Designing a nanobody against YfkN

The surface this nanobody covers on YfkN, a nucleotide phosphoesterase from Photobacterium damselae, combines polar loops, a short stretch of strand and one face of a helix.

Target sequence: MGLDGMALGNHEFDLSNKKLNQFINSVNFPILAANVDVSQDLDLKDQKNLHPFRVFAFDGNKKTVVTDLNHLPKDKNLVAVFGLALDDMPNIAPHTGKVKFDNMVKSAQATVDYLQSKGVDNIIALTHIGNSVDLNLASKVNGIDLIVGGH

Starting nanobody: QVQLVESGGGLVQAGGSLRLSCAASERISDFKTMGWFRQAPGKEREFVAAIRWNGDSTDYADSVKGRFTISRDNNKNTISLQMNSLKPEDTAVYYCAASTFPVRFEDEEYFPHWGQGTQVTVSS

Predicted complex (target, then binder):
Amino acid sequence: MGLDGMALGNHEFDLSNKKLNQFINSVNFPILAANVDVSQDLDLKDQKNLHPFRVFAFDGNKKTVVTDLNHLPKDKNLVAVFGLALDDMPNIAPHTGKVKFDNMVKSAQATVDYLQSKGVDNIIALTHIGNSVDLNLASKVNGIDLIVGGH
Amino acid sequence: QVQLVESGGGLVQAGGSLRLSCAASERISDFKTMGWFRQAPGKEREFVAAIRWNGDSTDYADSVKGRFTISRDNNKNTISLQMNSLKPEDTAVYYCAASTFPVRFEDEEYFPHWGQGTQVTVSS
């Protein structure tokens, strides 16, 4: 048992947004992307398993999703996980369609600031980005406790 | 700090109309999504309508589609909710909300900024 979630990498856009939508519907974990706007893409605009972040509460090995950030569980360890896609994705992936990718640093900082304002201090960023981009993100964003990258 | 201030609430007869307005202390173009939520007495807060900066896209709860229209005015730095054909079940406190996240839907946890609410009462 661990933190469940997946960020969007360039390979998620290898086929079509219709296929990506089918994939997101098929998994039992959230797809996390704080900087990805699917609202103009006909295949993805109604996707309900795409979220900017998720907050998890741990009681030993038991994990639950926290959706009421105004009434955080007091006796559990809270961890927020948010995702980021590369904001240059349309230039490196073949099939982004009408999906828009916002600035990674600005989006990450806004996400961290919000989570901290709610009292969630253990914050993990998920990326599918190379080490040099992860290091740049770490240097420019205050409040990320861990960056989990894929390459 | 972002401040959102609602106005335009009040008492109206069923079948009537109201227009709510929400003024923002920041430029509304800095938000990806703005919208309206409402909370009736004894019920949980629920999504009403949202407008996205990108593409002028709008979303509505099924219960208000065709009756309510969300709009924005960048010059006045406001969003508005035109509410027509009001029903007693539309009685609620209406909240303006804003998000820097490009969310489409009604999950309140993704809206960092909220107004104080304005009361709408629809009498029979």

The structures are models, so read every effect on binding as a prediction, never a measurement. Numbering is sequential along each chain, with no antibody scheme applied.

At the start, the binder's CDR3 makes most of the contacts. Its F101 rests against target P52, F53, T111 and Y114, its Y110 lies along target H51, P52 and F53, and its E109 forms a salt bridge with target R54. CDR2 meets target S39 and Q40, while K32 of CDR1 pairs with target D102. Each mutant is made from the running best, initially this design, and compared with it.

Introduce T to S at position 100 and F to P at position 101, both in CDR3, and you get a steep decline in predicted binding. The model cannot place the mutant reliably. T100 only grazes target A110, so losing the broad ring of F101 and constraining the backbone with proline seems the likelier cause, though neither mutation is tested alone.

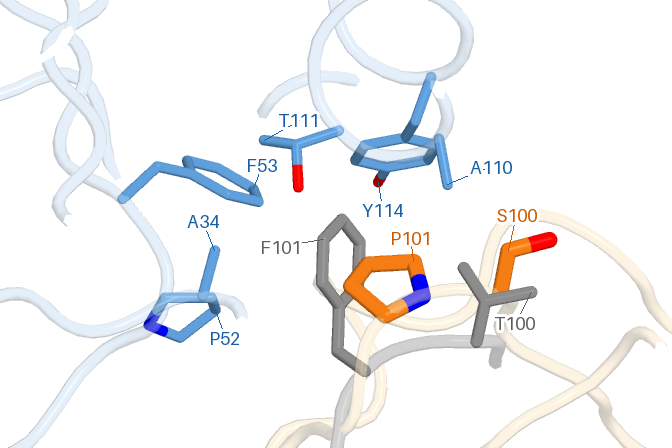
Binder mutations F101P and T100S near target P52, F53, A110 and Y114, with old side chains gray, new ones orange and target residues blue. Throughout, dashed lines are the polar contacts of just the one model drawn; the description keeps to bonds found in a majority of the models.

Applied to the starting binder, N to Y at position 54 in CDR2 with F to L at position 101 is predicted to be beneficial. Y54 keeps the backbone hydrogen bond to target Q40 and adds contact with Q40 and K100. L101 settles against target A34 and S107, away from the phenylalanine's partners. Added surface and a different hydrophobic fit may together outweigh the loss of binder K32's salt bridge. This becomes the running best.

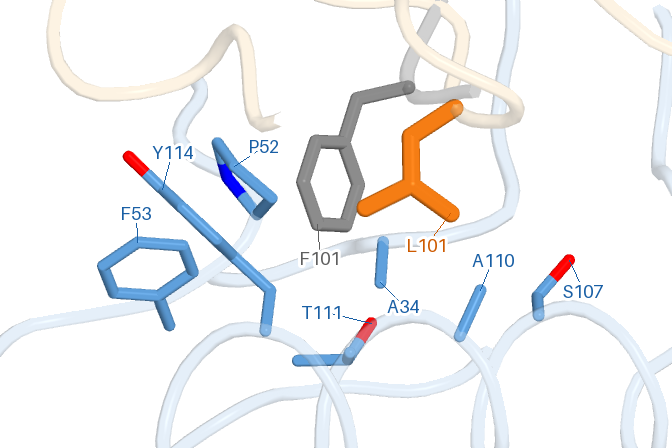
Binder F101L among target A34, P52, F53 and S107.

Next is S to D at position 57, in CDR2, and the computed verdict is destabilizing for binding. Where serine hardly reaches target S39 and Q40, aspartate hydrogen-bonds to the first and touches the second. Binder E109 regains its salt bridge, but L101 leaves target A34. New polar contacts may not repay the cost of stripping water from a carboxylate.

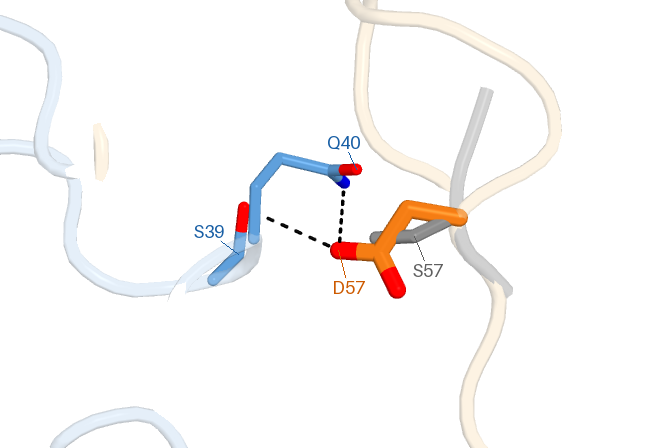
Binder S57D beside target S39 and Q40.

L to Y at position 101 with E to Y at position 109 makes the binder bind worse in the model. Y101 trades target A34 and S107 for P52, F53 and a hydrogen bond to T111. Y109 adds target F53, T67 and L69 and hydrogen bonds to the backbone of V55 and V66. Binder K32 recovers its salt bridge, while Y110 loses target H51. Disturbing Y110 may be costly, but these gains make the decline hard to explain.

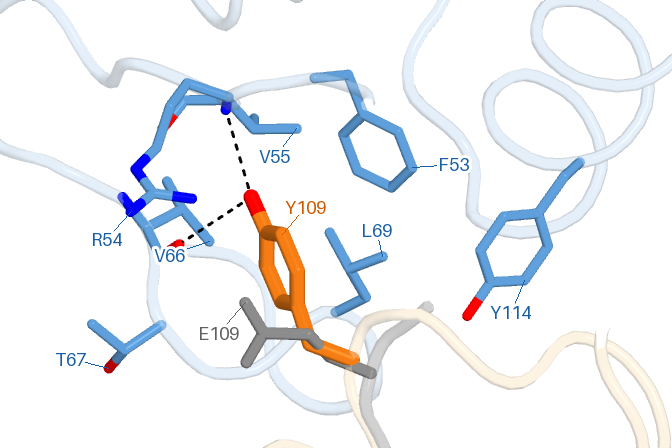
Binder E109Y near target F53, V55, V66, T67 and L69.

Within the binder, changing L to R at position 101 greatly decreases predicted affinity. No dependable bound arrangement emerges. The site that holds leucine, by target A34 and S107, probably has no room for a long, charged side chain.

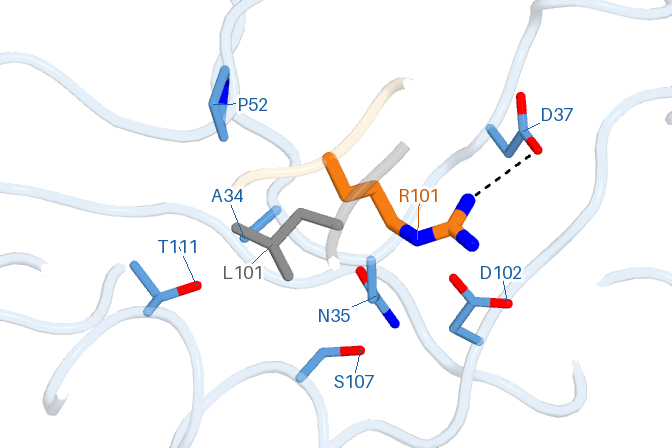
Binder L101R near target A34, S107 and T111.

Introduce K to L at position 32 and L to F at position 101, and predicted binding falls sharply. The docking becomes uncertain. Leucine cannot match lysine's attraction to neighboring target D102, and phenylalanine undoes part of the earlier successful pair. Since the starting design accommodates F101, the ring alone is an incomplete explanation.

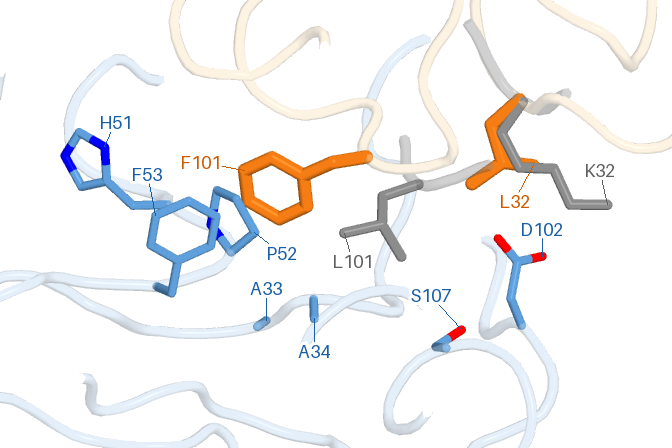
Binder L101F and K32L, laid onto the earlier design's pose, near target A34, P52, F53 and D102.

Applied together, L to M at position 101 and Y to I at position 110 are predicted to be highly detrimental. No convincing complex forms in the model. Methionine is a modest substitution, whereas isoleucine removes both the hydrogen bond to target H51 and the ring lying along H51, P52 and F53. Suspicion falls on position 110, without proof from this pair.

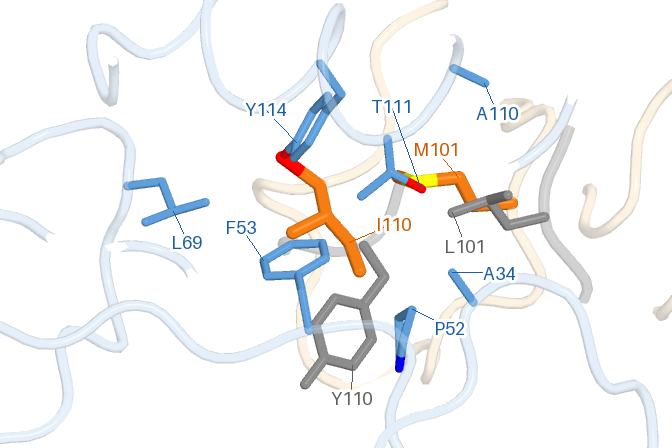
Binder Y110I and L101M near target A34, P52, F53 and Y114.

For Y to D at position 110 alone, the prediction is strongly destabilizing. The binder's placement is again unresolved. This isolates the tyrosine: a short carboxylate presumably cannot cover the rings of target H51, P52 and F53.

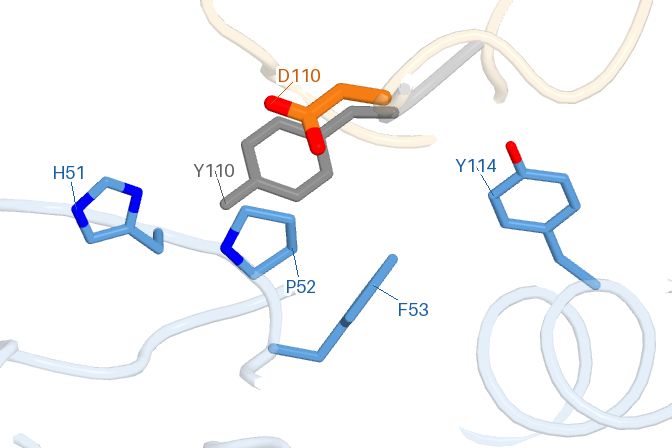
Binder Y110D, laid onto the earlier design's pose, beside target H51, P52 and F53.

R to L at position 52 with S to A at position 57 is expected to make the binder bind far worse. The model finds no trustworthy fit. R52 touches target S39, and S57 sits at the fringe of S39 and Q40. Removing both polar groups may leave CDR2 poorly matched to this loop.

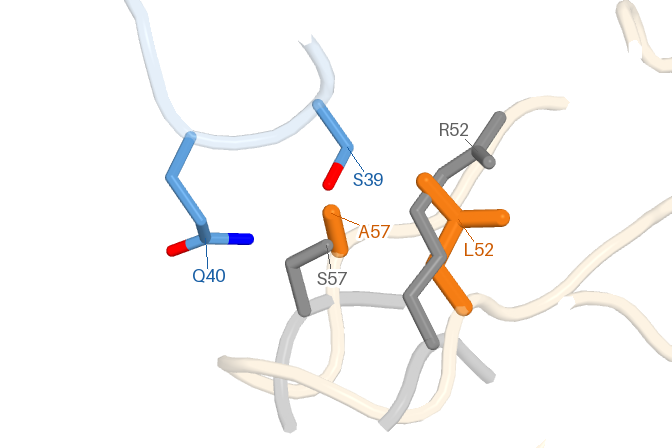
Binder R52L and S57A near target S39 and Q40.

Within CDR2, changing G to S at position 55 and S to V at position 57 increases predicted affinity. Both positions go from marginal to real contact, S55 with target Q40 and V57 with S39 and Q40. Binder R52 moves from target S39 to D37, and Y54 loses its links to the Q40 backbone and K100. A little uncharged bulk appears to fill the gap, although the credit cannot be divided. Both mutations enter the running best.

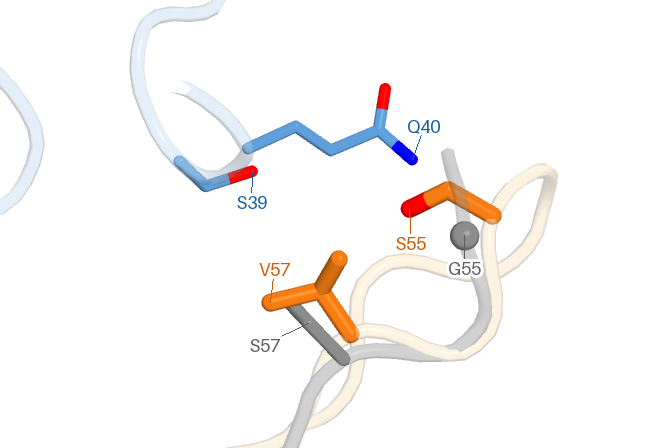
Binder S57V and G55S beside target S39 and Q40.

Introduce S to E at position 55 and you get essentially no shift in predicted binding. Glutamate keeps the contact with target Q40 but brings its charge near D37. Any repulsion seems mild or offset, and serine stays.

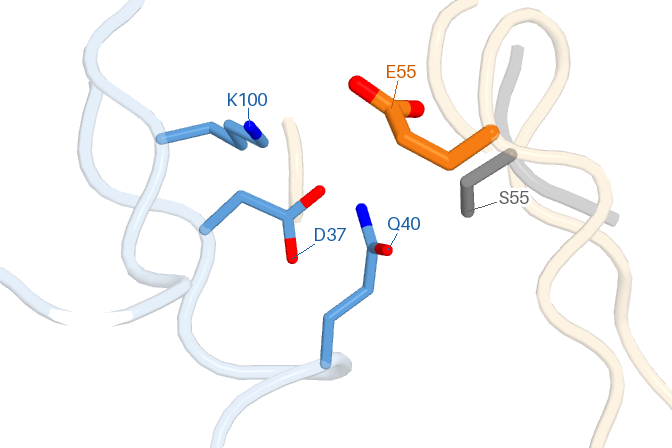
Binder S55E near target D37, Q40 and K100.

Applied to CDR3, P to R at position 102 with P to F at position 112 is predicted to be severely detrimental. R102 gives up target V36, keeps D37 and forms a salt bridge with target D102. F112 adds target F53 to its contact with Y114. However, binder R52 loses target D37, and E109 loses its backbone hydrogen bond to Y114. The prolines may shape the loop in a way that extra contacts cannot replace.

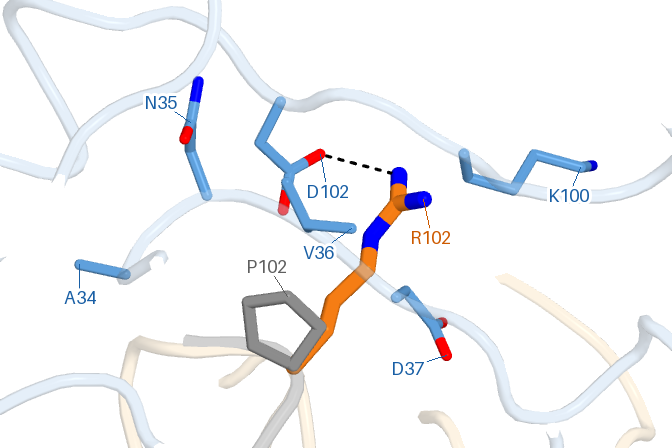
Binder P102R near target V36, D37 and D102.

With T to R at position 100, the computed verdict is stabilizing for binding. Threonine only brushes target A110, whereas arginine lies against it, and binder Y54 regains target K100. No salt bridge appears at this position, so reach probably matters more than charge. R100 joins the running best.

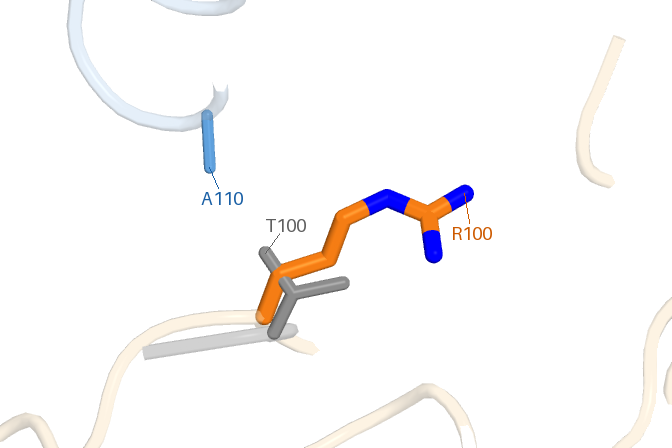
Binder T100R beside target A110.

L to H at position 101 with Y to F at position 110 makes the modelled binder bind much worse. Its position on the target becomes doubtful. Histidine puts a polar ring where leucine meets target A34, S107 and T111. Phenylalanine lacks the hydroxyl of Y110, a residue now hydrogen-bonded to target H51, R54 and the F53 backbone. Either loss could be responsible.

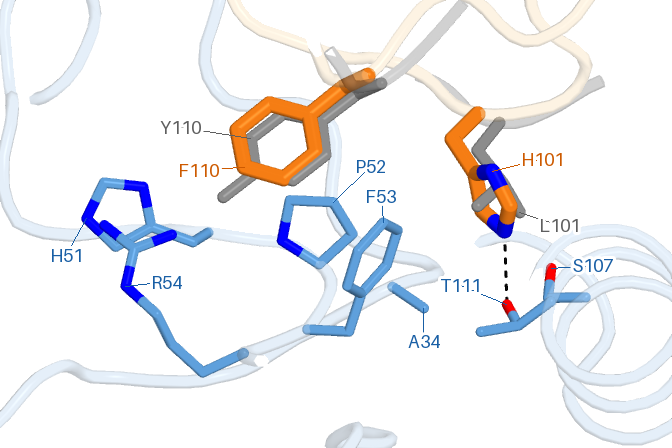
Binder Y110F and L101H near target A34, H51, F53, R54 and S107.

Within the binder, changing P to K at position 102 sharply decreases predicted affinity. The model settles on no reliable orientation. Proline touches target D37, which might seem to invite a positive charge, but its compact, rigid ring apparently matters more.

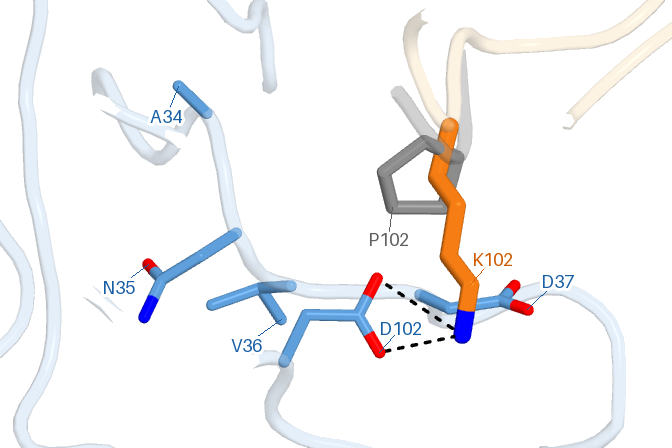
Binder P102K near target V36, D37 and D102.

Introduce P to Y at position 102 and Y to S at position 110, and predicted binding drops steeply. No credible docking results. The proline beside target D37 gives way to a bulky ring, while serine is probably too short to span target H51 to R54. Both positions have already proved sensitive individually.

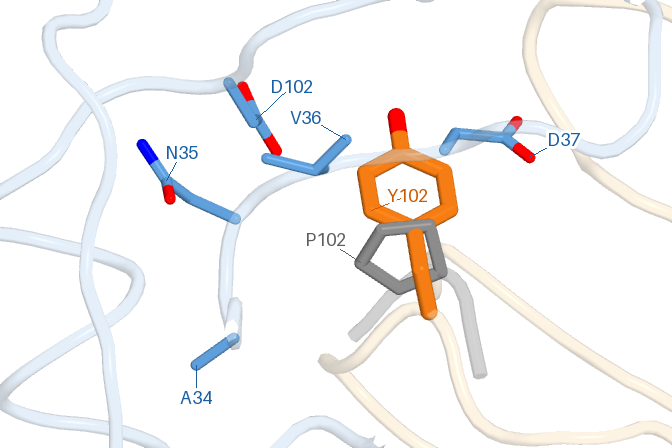
Binder P102Y near target V36, D37 and D102.

Applied jointly, R to T at position 52 and V to Q at position 103 are predicted to be very detrimental. The complex is too uncertain to interpret. R52 now forms a salt bridge with target D37, which threonine cannot, while V103 scarcely meets target P52. The arginine is the likelier loss, though it is never changed alone.

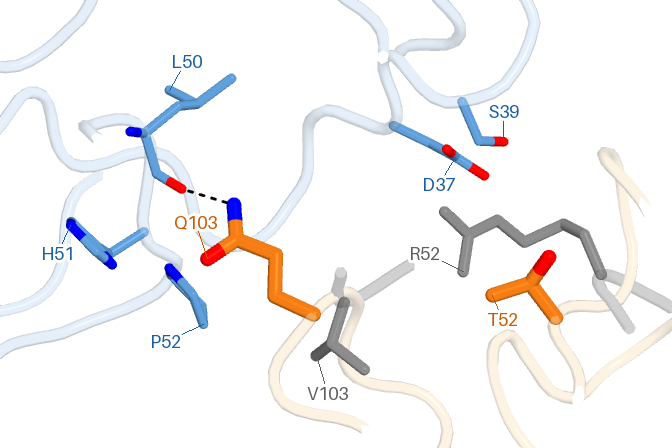
Binder V103Q and R52T near target D37, S39 and P52.

For Y to S at position 54 with L to I at position 101, the computed verdict is about neutral. Serine loses tyrosine's hydrogen bond to target D37 and its contact with K100. Isoleucine keeps target A34 and S107 and exchanges T111 for P52. Binder P102 gains target V36, while E109 loses its salt bridge and Y110 its bond to the F53 backbone. The effects may cancel, or each may be small. The running best stands.

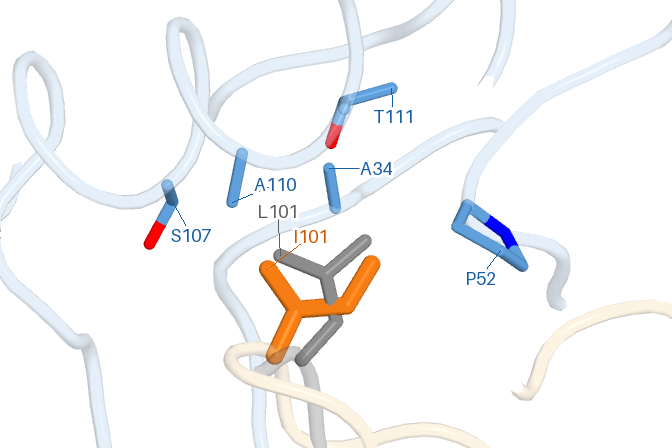
Binder L101I among target A34, P52, S107 and T111.

The best design overall carries Y54, S55, V57, R100 and L101. Its interface is modelled with confidence, and it is predicted to bind far better than the start.

Final nanobody: QVQLVESGGGLVQAGGSLRLSCAASERISDFKTMGWFRQAPGKEREFVAAIRWYSDVTDYADSVKGRFTISRDNNKNTISLQMNSLKPEDTAVYYCAASRLPVRFEDEEYFPHWGQGTQVTVSS

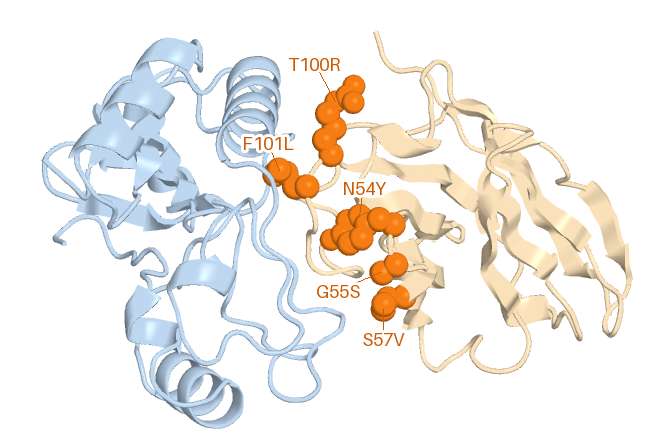
The final complex, with the target pale blue, the binder pale orange and side chains that differ from the start as orange spheres.

The predictions favor a binder anchored through CDR3, with tyrosine at 110 along target H51 to R54 and proline at 102 beside target D37. They favor a branched aliphatic residue at 101 against target A34 and S107, and arginine's reach at 100 toward target A110. Binder E109 and P112, both meeting target Y114, are best retained, though neither is tested alone. In CDR2, they favor arginine at 52 facing target D37 and small uncharged residues at 55 and 57 by target Q40, with 54 and 55 appearing more tolerant. Avoid arginine at 101, aspartate at 57, and replacing P102 or Y110, even when the substitution promises another salt bridge.